# Substitutions in a minibinder against a bacterial polymerase nucleotidyl transferase domain-containing protein

Target sequence: MDQKKLVDLKDIVNRFVVELGKKGIQPERILLYGSHASGIADEWSDIDLVVISKDFEKIPSLERLTLLSRAAWPVQASIEALGYTPQEITERGKDSIIWEEIQKNYKVLYKAA

Starting binder sequence: HINFKGLTLEQMVEILKELAEKAKNPEIKKTAQSAIEELYELFDEFKKEADDDDDEDRERAQRFVIRFLRMIVKFILDELN

This is the structural model for those sequences.
């Protein structure tokens, strides 16, 4: 992946973190996966993200998708985000098609201090 | 990967309705029904936020809703697996 592209993706993710904070979600980590992580993305490819936060613990999975979509709107980037708790990431394992894709090739674009 | 690029809002709603009707798992059926409701709410919200005089902004709102639909379908398919 081009270093200029990586800087651009990190800038997008940092703006997304601000929007997530406005909605009460403080990410522990945000992972990039899919075509951007594997280096085969084109200019039309969506930015596939996984947001990991304890704040998802009391939010049902469908509501997480809605919340993430609403947070992504002001960023004006083609973000497709999933939300998991840290425990769900540990427990999800290899019985998830989505998790298998993430494990093949991912990059950490954000990590809380 | 299921590629849903080029599908209209109505086509995506029909896919969700078909999942809601044919799914035997009650949780998947309920999720598909709820996704249809959330879809219309998001579309209306983002349509109102888009500048009516700017065709590019309106198209951005539509693409955003279609991306939301793709994520919902991915989630449902992953739960079925």
């Amino acid at each position: 992946m081009d270093q200029k592209k990586l800087v651009d993706l990190k800038d997008i993710v940092n703006r997304f973190v601000v929007e997530l904070g406005k909605k009460g979600i403080q990410p522990e980590r945000i992972l990039l996966y899919g075509s951007h992580a594997s280096g085969i993305a084109d200019e039309w490819s969506d930015i596939d993200l996984v947001v990991i936060s304890k704040d998802f613990e009391k939010i049902p999975s469908l509501e997480r998708l809605t919340l993430l979509s609403r947070a992504a709107w002001p960023v004006q980037a083609s973000i497709e985000a999933l939300g998991y708790t840290p425990q769900e990431i540990t427990e999800r394992g290899k019985d998830s098609i989505i998790w298998e894709e993430i494990q093949k090739n991912y990059k950490v674009l954000y990590k809380a201090a | 990967h299921i590629n849903f690029k080029g599908l209209t809002l109505e086509q995506m709603v029909e896919i969700l309705k078909e999942l809601a009707e044919k799914a035997k798992n009650p949780e998947i059926k309920k999720t598909a029904q709820s996704a249809i409701e959330e879809l219309y709410e998001l579309f209306d919200e983002f349509k109102k936020e888009a500048d009516d005089d700017d065709d590019e902004d309106r198209e951005r709102a539509q693409r955003f809703v279609i991306r939301f639909l793709r994520m919902i379908v991915k989630f449902i398919l992953d739960e079925l697996n």

All structures and effects described here are computed predictions, not measurements, and real binding may differ.

## F64H

Binder Phe64, in helix 3, packs against target Ser69, Ala72 and Trp73. What does histidine do here?

Result: The mutant is predicted to bind better and becomes the best design so far. His64 still lies against Ala72 and Trp73 but also hydrogen bonds to Ser69, including its backbone. A ring with polar atoms probably suits this partly polar patch.

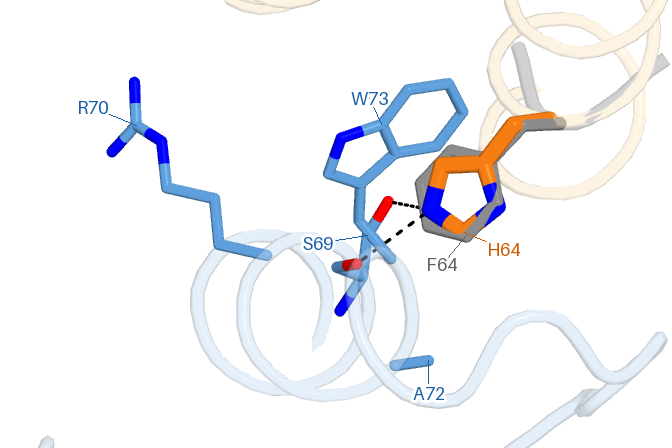
F64H near target Ser69, Ala72 and Trp73, with the old side chain gray, the new one orange and target residues blue. Here and below, any dashes link polar atoms that lie close in one sampled model; the discussion ignores those that don't recur across predictions.

## E45V and F68S

Binder Glu45, in helix 2, forms a salt bridge with target Arg70, while Phe68, in helix 3, rests on target Leu65, Thr66 and Ser69. How do valine and serine compare?

Result: Predicted binding is essentially unchanged, and neither substitution is kept. Val45 has no steady contact, and Ser68 hydrogen bonds to target Ser69. That bond may offset the losses, or the old contacts may matter little.

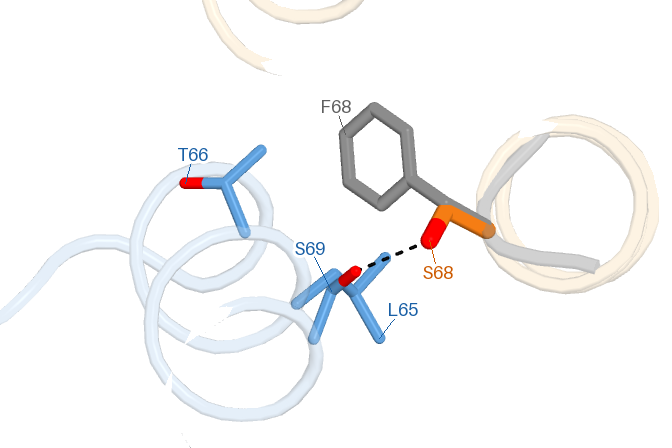
F68S beside target Leu65, Thr66 and Ser69.

## A32V and F75V

Binder Ala32, in helix 2, has no steady target contact; Phe75, in helix 3, touches target Ser61 and Leu65. What if both become valine?

Result: Predicted affinity rises, and both are carried forward. Val32 stays off the interface, while Val75 meets target Leu62 and Leu65. Binder Glu38, Met71 and Lys74 gain packing too, so the smaller residue at 75 may let the helices settle closer, though its effect is not isolated.

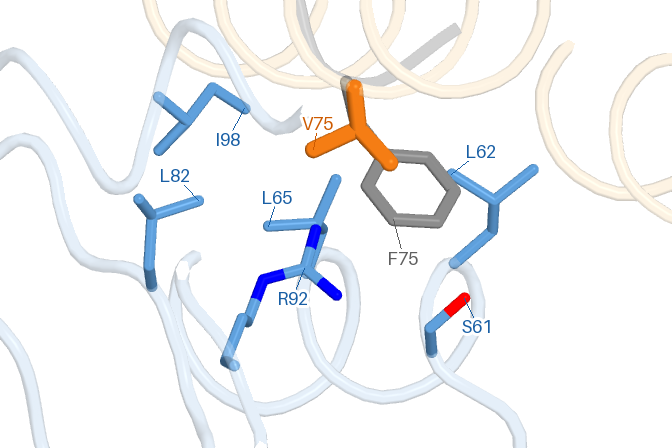
F75V among target Ser61, Leu62, Leu65 and Ile98.

## E41N and H64Y

Binder Glu41, in helix 2, pairs with target Arg70, and His64 hydrogen bonds to target Ser69. What follows from asparagine and tyrosine?

Result: This mutant ranks worse than the best design so far and is dropped. Asn41 loses the salt bridge. Tyr64 still packs on target Ala72 and Trp73, but bonds to the backbone of Ala72 and Ala77 instead of Ser69. Either lost interaction could be responsible.

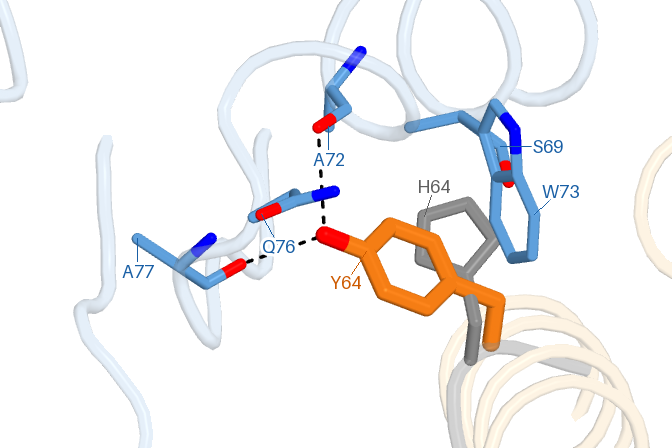
H64Y with target Ser69, Ala72, Trp73 and Ala77.

## I2L, F68L and M71P

Binder Ile2 lies in a loop, without steady target contact. In helix 3, Phe68 covers target Leu65, Thr66 and Ser69, and Met71 reaches target Leu65, Glu80 and Leu82. How do two leucines and a proline fare?

Result: Predicted binding is improved, and all three are kept. Leu2 makes no contact, Leu68 retains Leu65 and Ser69, and Pro71 retains Leu65 and Glu80. Binder Arg70 gains a salt bridge to target Asp48. Proline usually strains a helix, but here compact side chains may bring the charges together.

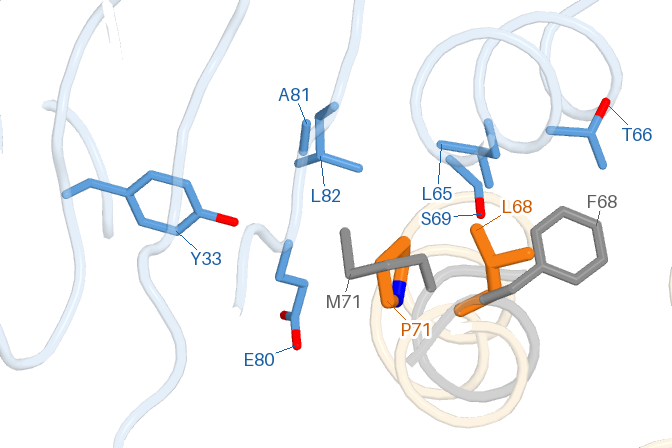
M71P and F68L near target Leu65, Ser69, Glu80 and Leu82.

## E21K and N81Q

Binder Glu21, in helix 1, makes no steady target contact, and the terminal Asn81 hydrogen bonds to the backbone of target Asp95. Do lysine and glutamine make a difference?

Result: The mutant ranks about the same and is not adopted. Neither new residue holds a target contact, which suggests the terminal hydrogen bond contributes little.

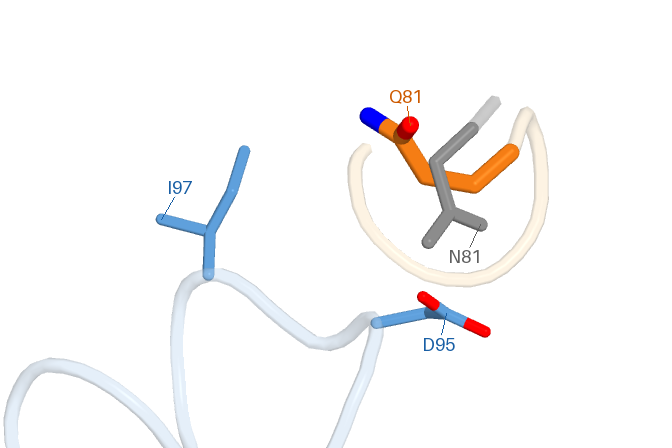
N81Q beside target Asp95 and Ile97.

## R67S, R70E and I72L

In binder helix 3, Arg67 pairs with target Asp46 and touches Ser78, Arg70 pairs with target Asp46, Asp48 and Glu80, and Ile72 contacts target Leu62 and Leu65. What is expected from serine, glutamate and leucine?

Result: Predicted affinity falls sharply, and the mutant is discarded. Ser67 only grazes target Ile79 and Glu80, Glu70 puts negative charge beside Asp48 and Glu80, and Leu72 keeps just Leu65. Trading salt bridges for repulsion at this acidic patch is the likeliest cause.

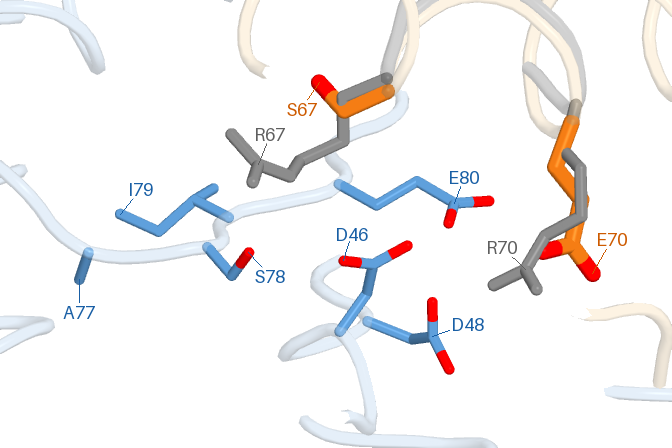
R70E and R67S facing target Asp46, Asp48, Ser78 and Glu80.

## I28Y and L42I

In binder helix 2, Ile28 has no steady target contact, while Leu42 sits against target Thr66 and Arg70. What happens with tyrosine and isoleucine?

Result: The mutant is predicted to bind worse, so neither stays. Tyr28 remains off the interface and Ile42 touches the same partners as leucine, leaving the decline unexplained by contacts.

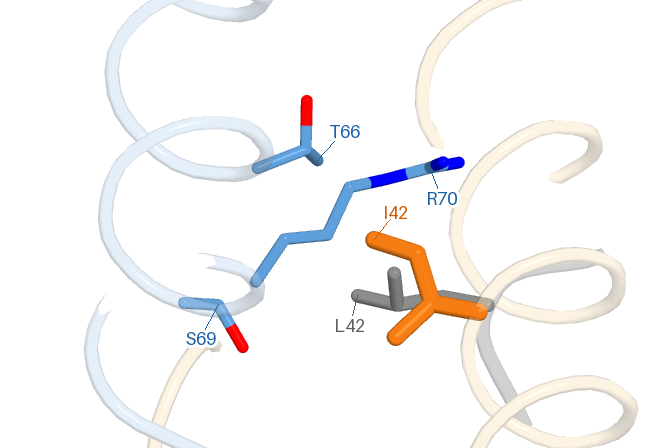
L42I next to target Thr66 and Arg70.

## A35M, E45Y and E49A

Along binder helix 2, Ala35 brushes target Leu62, Glu45 pairs with target Arg70, and Glu49 hydrogen bonds to target Trp73. How do methionine, tyrosine and alanine compare?

Result: Predicted binding is about level, and the best design so far stands. Met35 packs against Leu62 and Thr66, Tyr45 scarcely reaches Arg70, and Ala49 rests on Trp73. Added packing may balance the lost polar interactions.

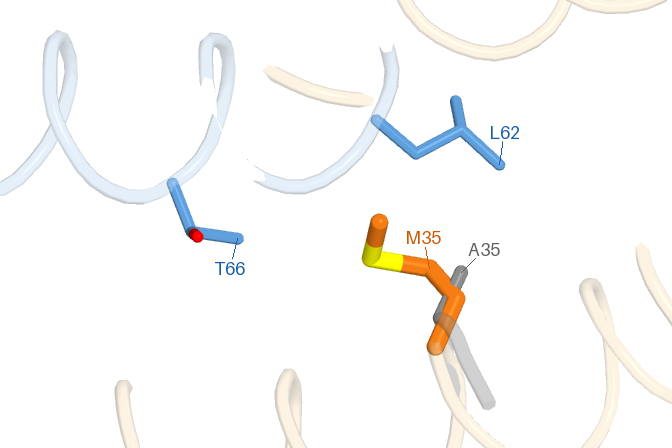
A35M near target Leu62 and Thr66.

## E38Y and F46W

In binder helix 2, Glu38 touches target Thr66, and Phe46 lies against target Arg70 and Trp73. What do tyrosine and tryptophan bring?

Result: This mutant ranks far worse and is set aside. Tyr38 still touches Thr66, while Trp46 contacts target Ser69 and Arg70 but loses Trp73. The larger ring may fit poorly, although Tyr38 could share the blame.

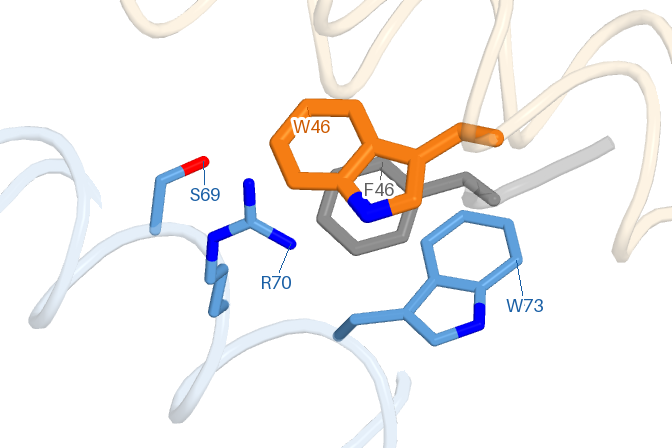
F46W with target Ser69, Arg70 and Trp73.

## F46K

Binder Phe46 spans target Arg70 and Trp73. How does lysine behave in its place?

Result: Predicted binding is greatly reduced, so phenylalanine stays. Lys46 touches only Trp73, and binder Leu42 loses target Thr66. Lysine lacks a flat packing face and brings positive charge near Arg70. Phenylalanine's advantage over both replacements is probably that it fits Arg70 and Trp73 at once.

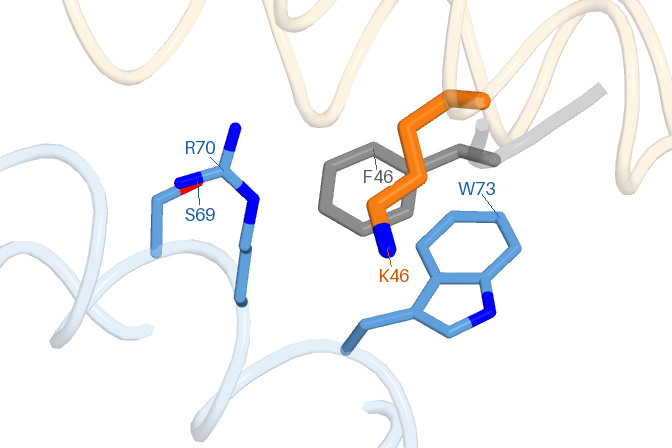
F46K beside target Arg70 and Trp73.

## H64L and K74N

Binder His64 bonds to target Ser69 and packs on Ala72 and Trp73. Lys74, also in helix 3, hydrogen bonds to target Tyr33, pairs with Glu80 and touches Ile98. What if they become leucine and asparagine?

Result: Predicted affinity drops steeply, and both are rejected. Leu64 keeps only Trp73, Asn74 has no steady contact, and binder Asp78 loses its salt bridge to target Arg92. Leucine's side chain cannot hydrogen bond and asparagine is short and uncharged, so both may contribute.

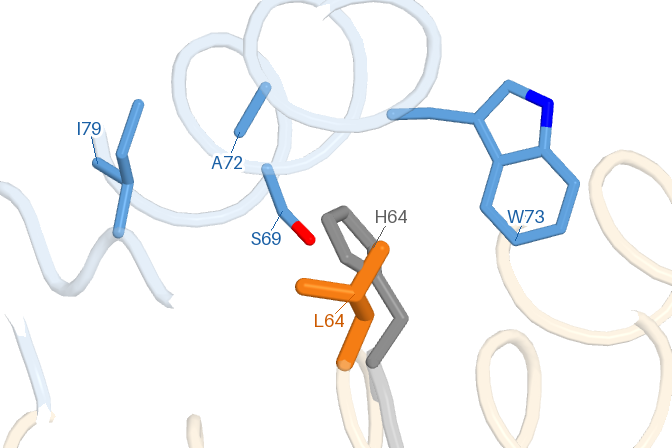
H64L near target Ser69, Ala72 and Trp73.

## E38K and A50L

In binder helix 2, Glu38 contacts target Thr66, and Ala50 has no steady partner. What is the effect of lysine and leucine?

Result: The mutant ranks better and becomes the best design so far. Lys38 lies along target Leu62 and Thr66, and Leu50 reaches target Trp73, although binder Ile72 loses Leu62. Both longer side chains add nonpolar contact, which plausibly explains the gain.

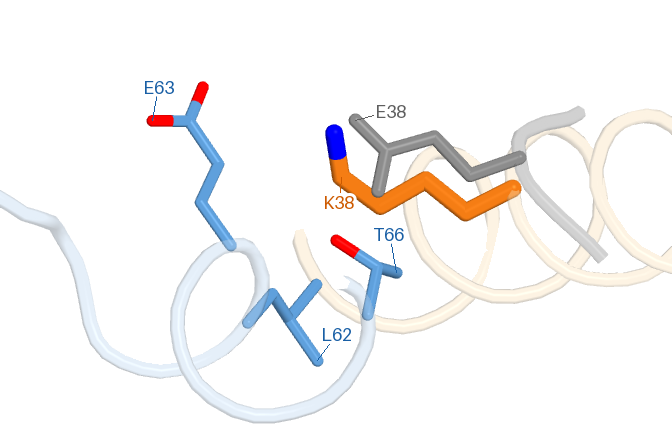
E38K with target Leu62, Glu63 and Thr66.

## K38E and D53G

Binder Lys38 packs on target Leu62 and Thr66, while Asp53, in a loop, has no steady target contact. How do glutamate and glycine fare?

Result: Predicted binding is reduced, and neither is retained. Glu38 hydrogen bonds to Thr66 but loses Leu62, as does binder Ala35. That lost packing may matter, or Gly53, which contacts nothing on the target, may loosen the loop.

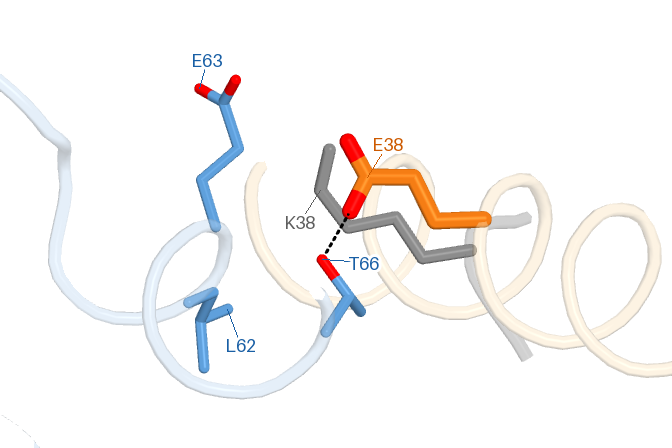
K38E near target Leu62, Glu63 and Thr66.

## H1P and L42I

Binder His1 has no steady target contact, and Leu42 touches target Thr66 and Arg70. What comes of pairing proline with isoleucine?

Result: The pair ranks worse and is not kept. Pro1 makes no contact and Ile42 keeps leucine's partners, while target Leu62 loses binder Thr31 and gains Ile72. Isoleucine at 42 is now common to two poorer mutants, making it the suspect.

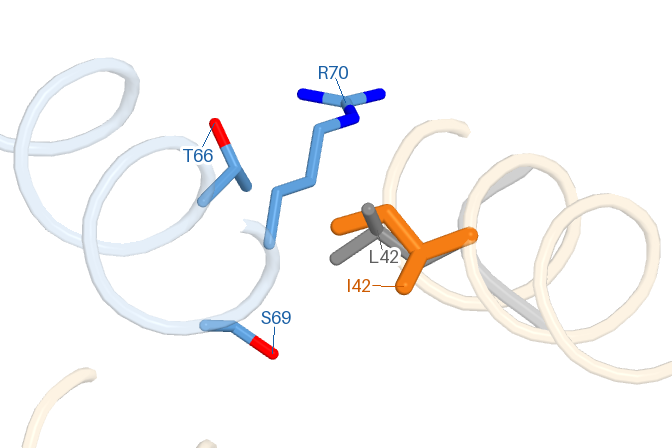
L42I beside target Thr66, Ser69 and Arg70.

## L42I

Binder Leu42 rests on target Thr66 and Arg70. What does isoleucine do alone?

Result: Predicted affinity falls, so leucine remains. Ile42 has the same partners, and target Leu62 again exchanges binder Thr31 for Ile72. This substitution could therefore account for both earlier declines involving it. Contacts give no clear reason, but isoleucine branches closer to the backbone and may sit less well in the helix.

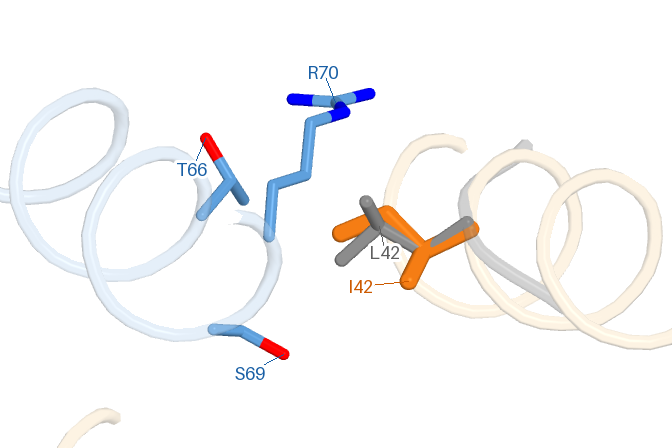
L42I against target Thr66 and Arg70.

## K38E, F46K and N81Q

Binder Lys38 contacts target Leu62 and Thr66, Phe46 contacts target Arg70 and Trp73, and Asn81 skims target Asp95. What is expected from glutamate, lysine and glutamine together?

Result: The mutant is predicted to bind much worse and is discarded. Glu38 keeps only Thr66, Lys46 keeps only Trp73, and Gln81 touches target Ile97. Binder Leu42 and Glu45 also lose packing. F46K alone caused a large predicted loss, so it probably dominates here.

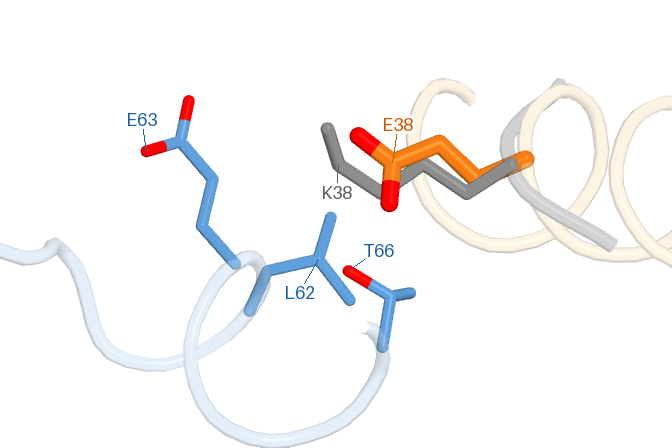
K38E next to target Leu62, Glu63 and Thr66.

## The final design

The best design overall carries I2L, A32V, E38K, A50L, F64H, F68L, M71P and F75V. It ranks far better than the start, and its interface is predicted with confidence.

Final binder sequence: HLNFKGLTLEQMVEILKELAEKAKNPEIKKTVQSAIEKLYELFDEFKKELDDDDDEDRERAQRHVIRLLRPIVKVILDELN

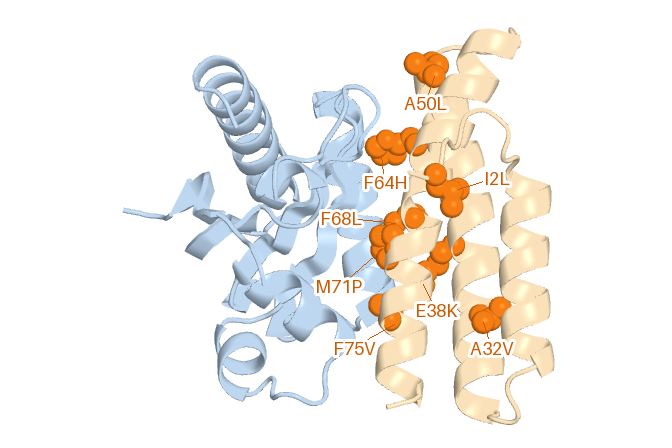
The final complex, with the target pale blue, the binder pale orange and side chains that differ from the start as orange spheres.

## What this target wants from a binder

The predictions favor close packing along the target helix from Ser61 to Trp73. The clearest evidence comes from single substitutions in the binder: phenylalanine over lysine at 46, against target Arg70 and Trp73; leucine over isoleucine at 42, against Thr66 and Arg70; and histidine over phenylalanine at 64, where it bonds to Ser69.

Combined substitutions suggest long side chains at binder positions 38 and 50, with lysine and leucine reaching target Leu62 and Trp73. They also favor compact nonpolar residues at 68, 71 and 75, around target Leu65 and Ser61.

The target's acidic residues appear to call for positive charge: binder Arg67 and Arg70 meet Asp46, Asp48 and Glu80, while Lys74 pairs with Glu101 and bonds to Tyr33. Binder Asp78 complements target Arg92. Positions 45, 49 and 81 seem more forgiving.

The models argue against placing negative charge at the acidic patch, removing the binder's basic side chains there, giving up the hydrogen bonds to Ser69, or replacing Phe46 or Leu42 with the alternatives tried.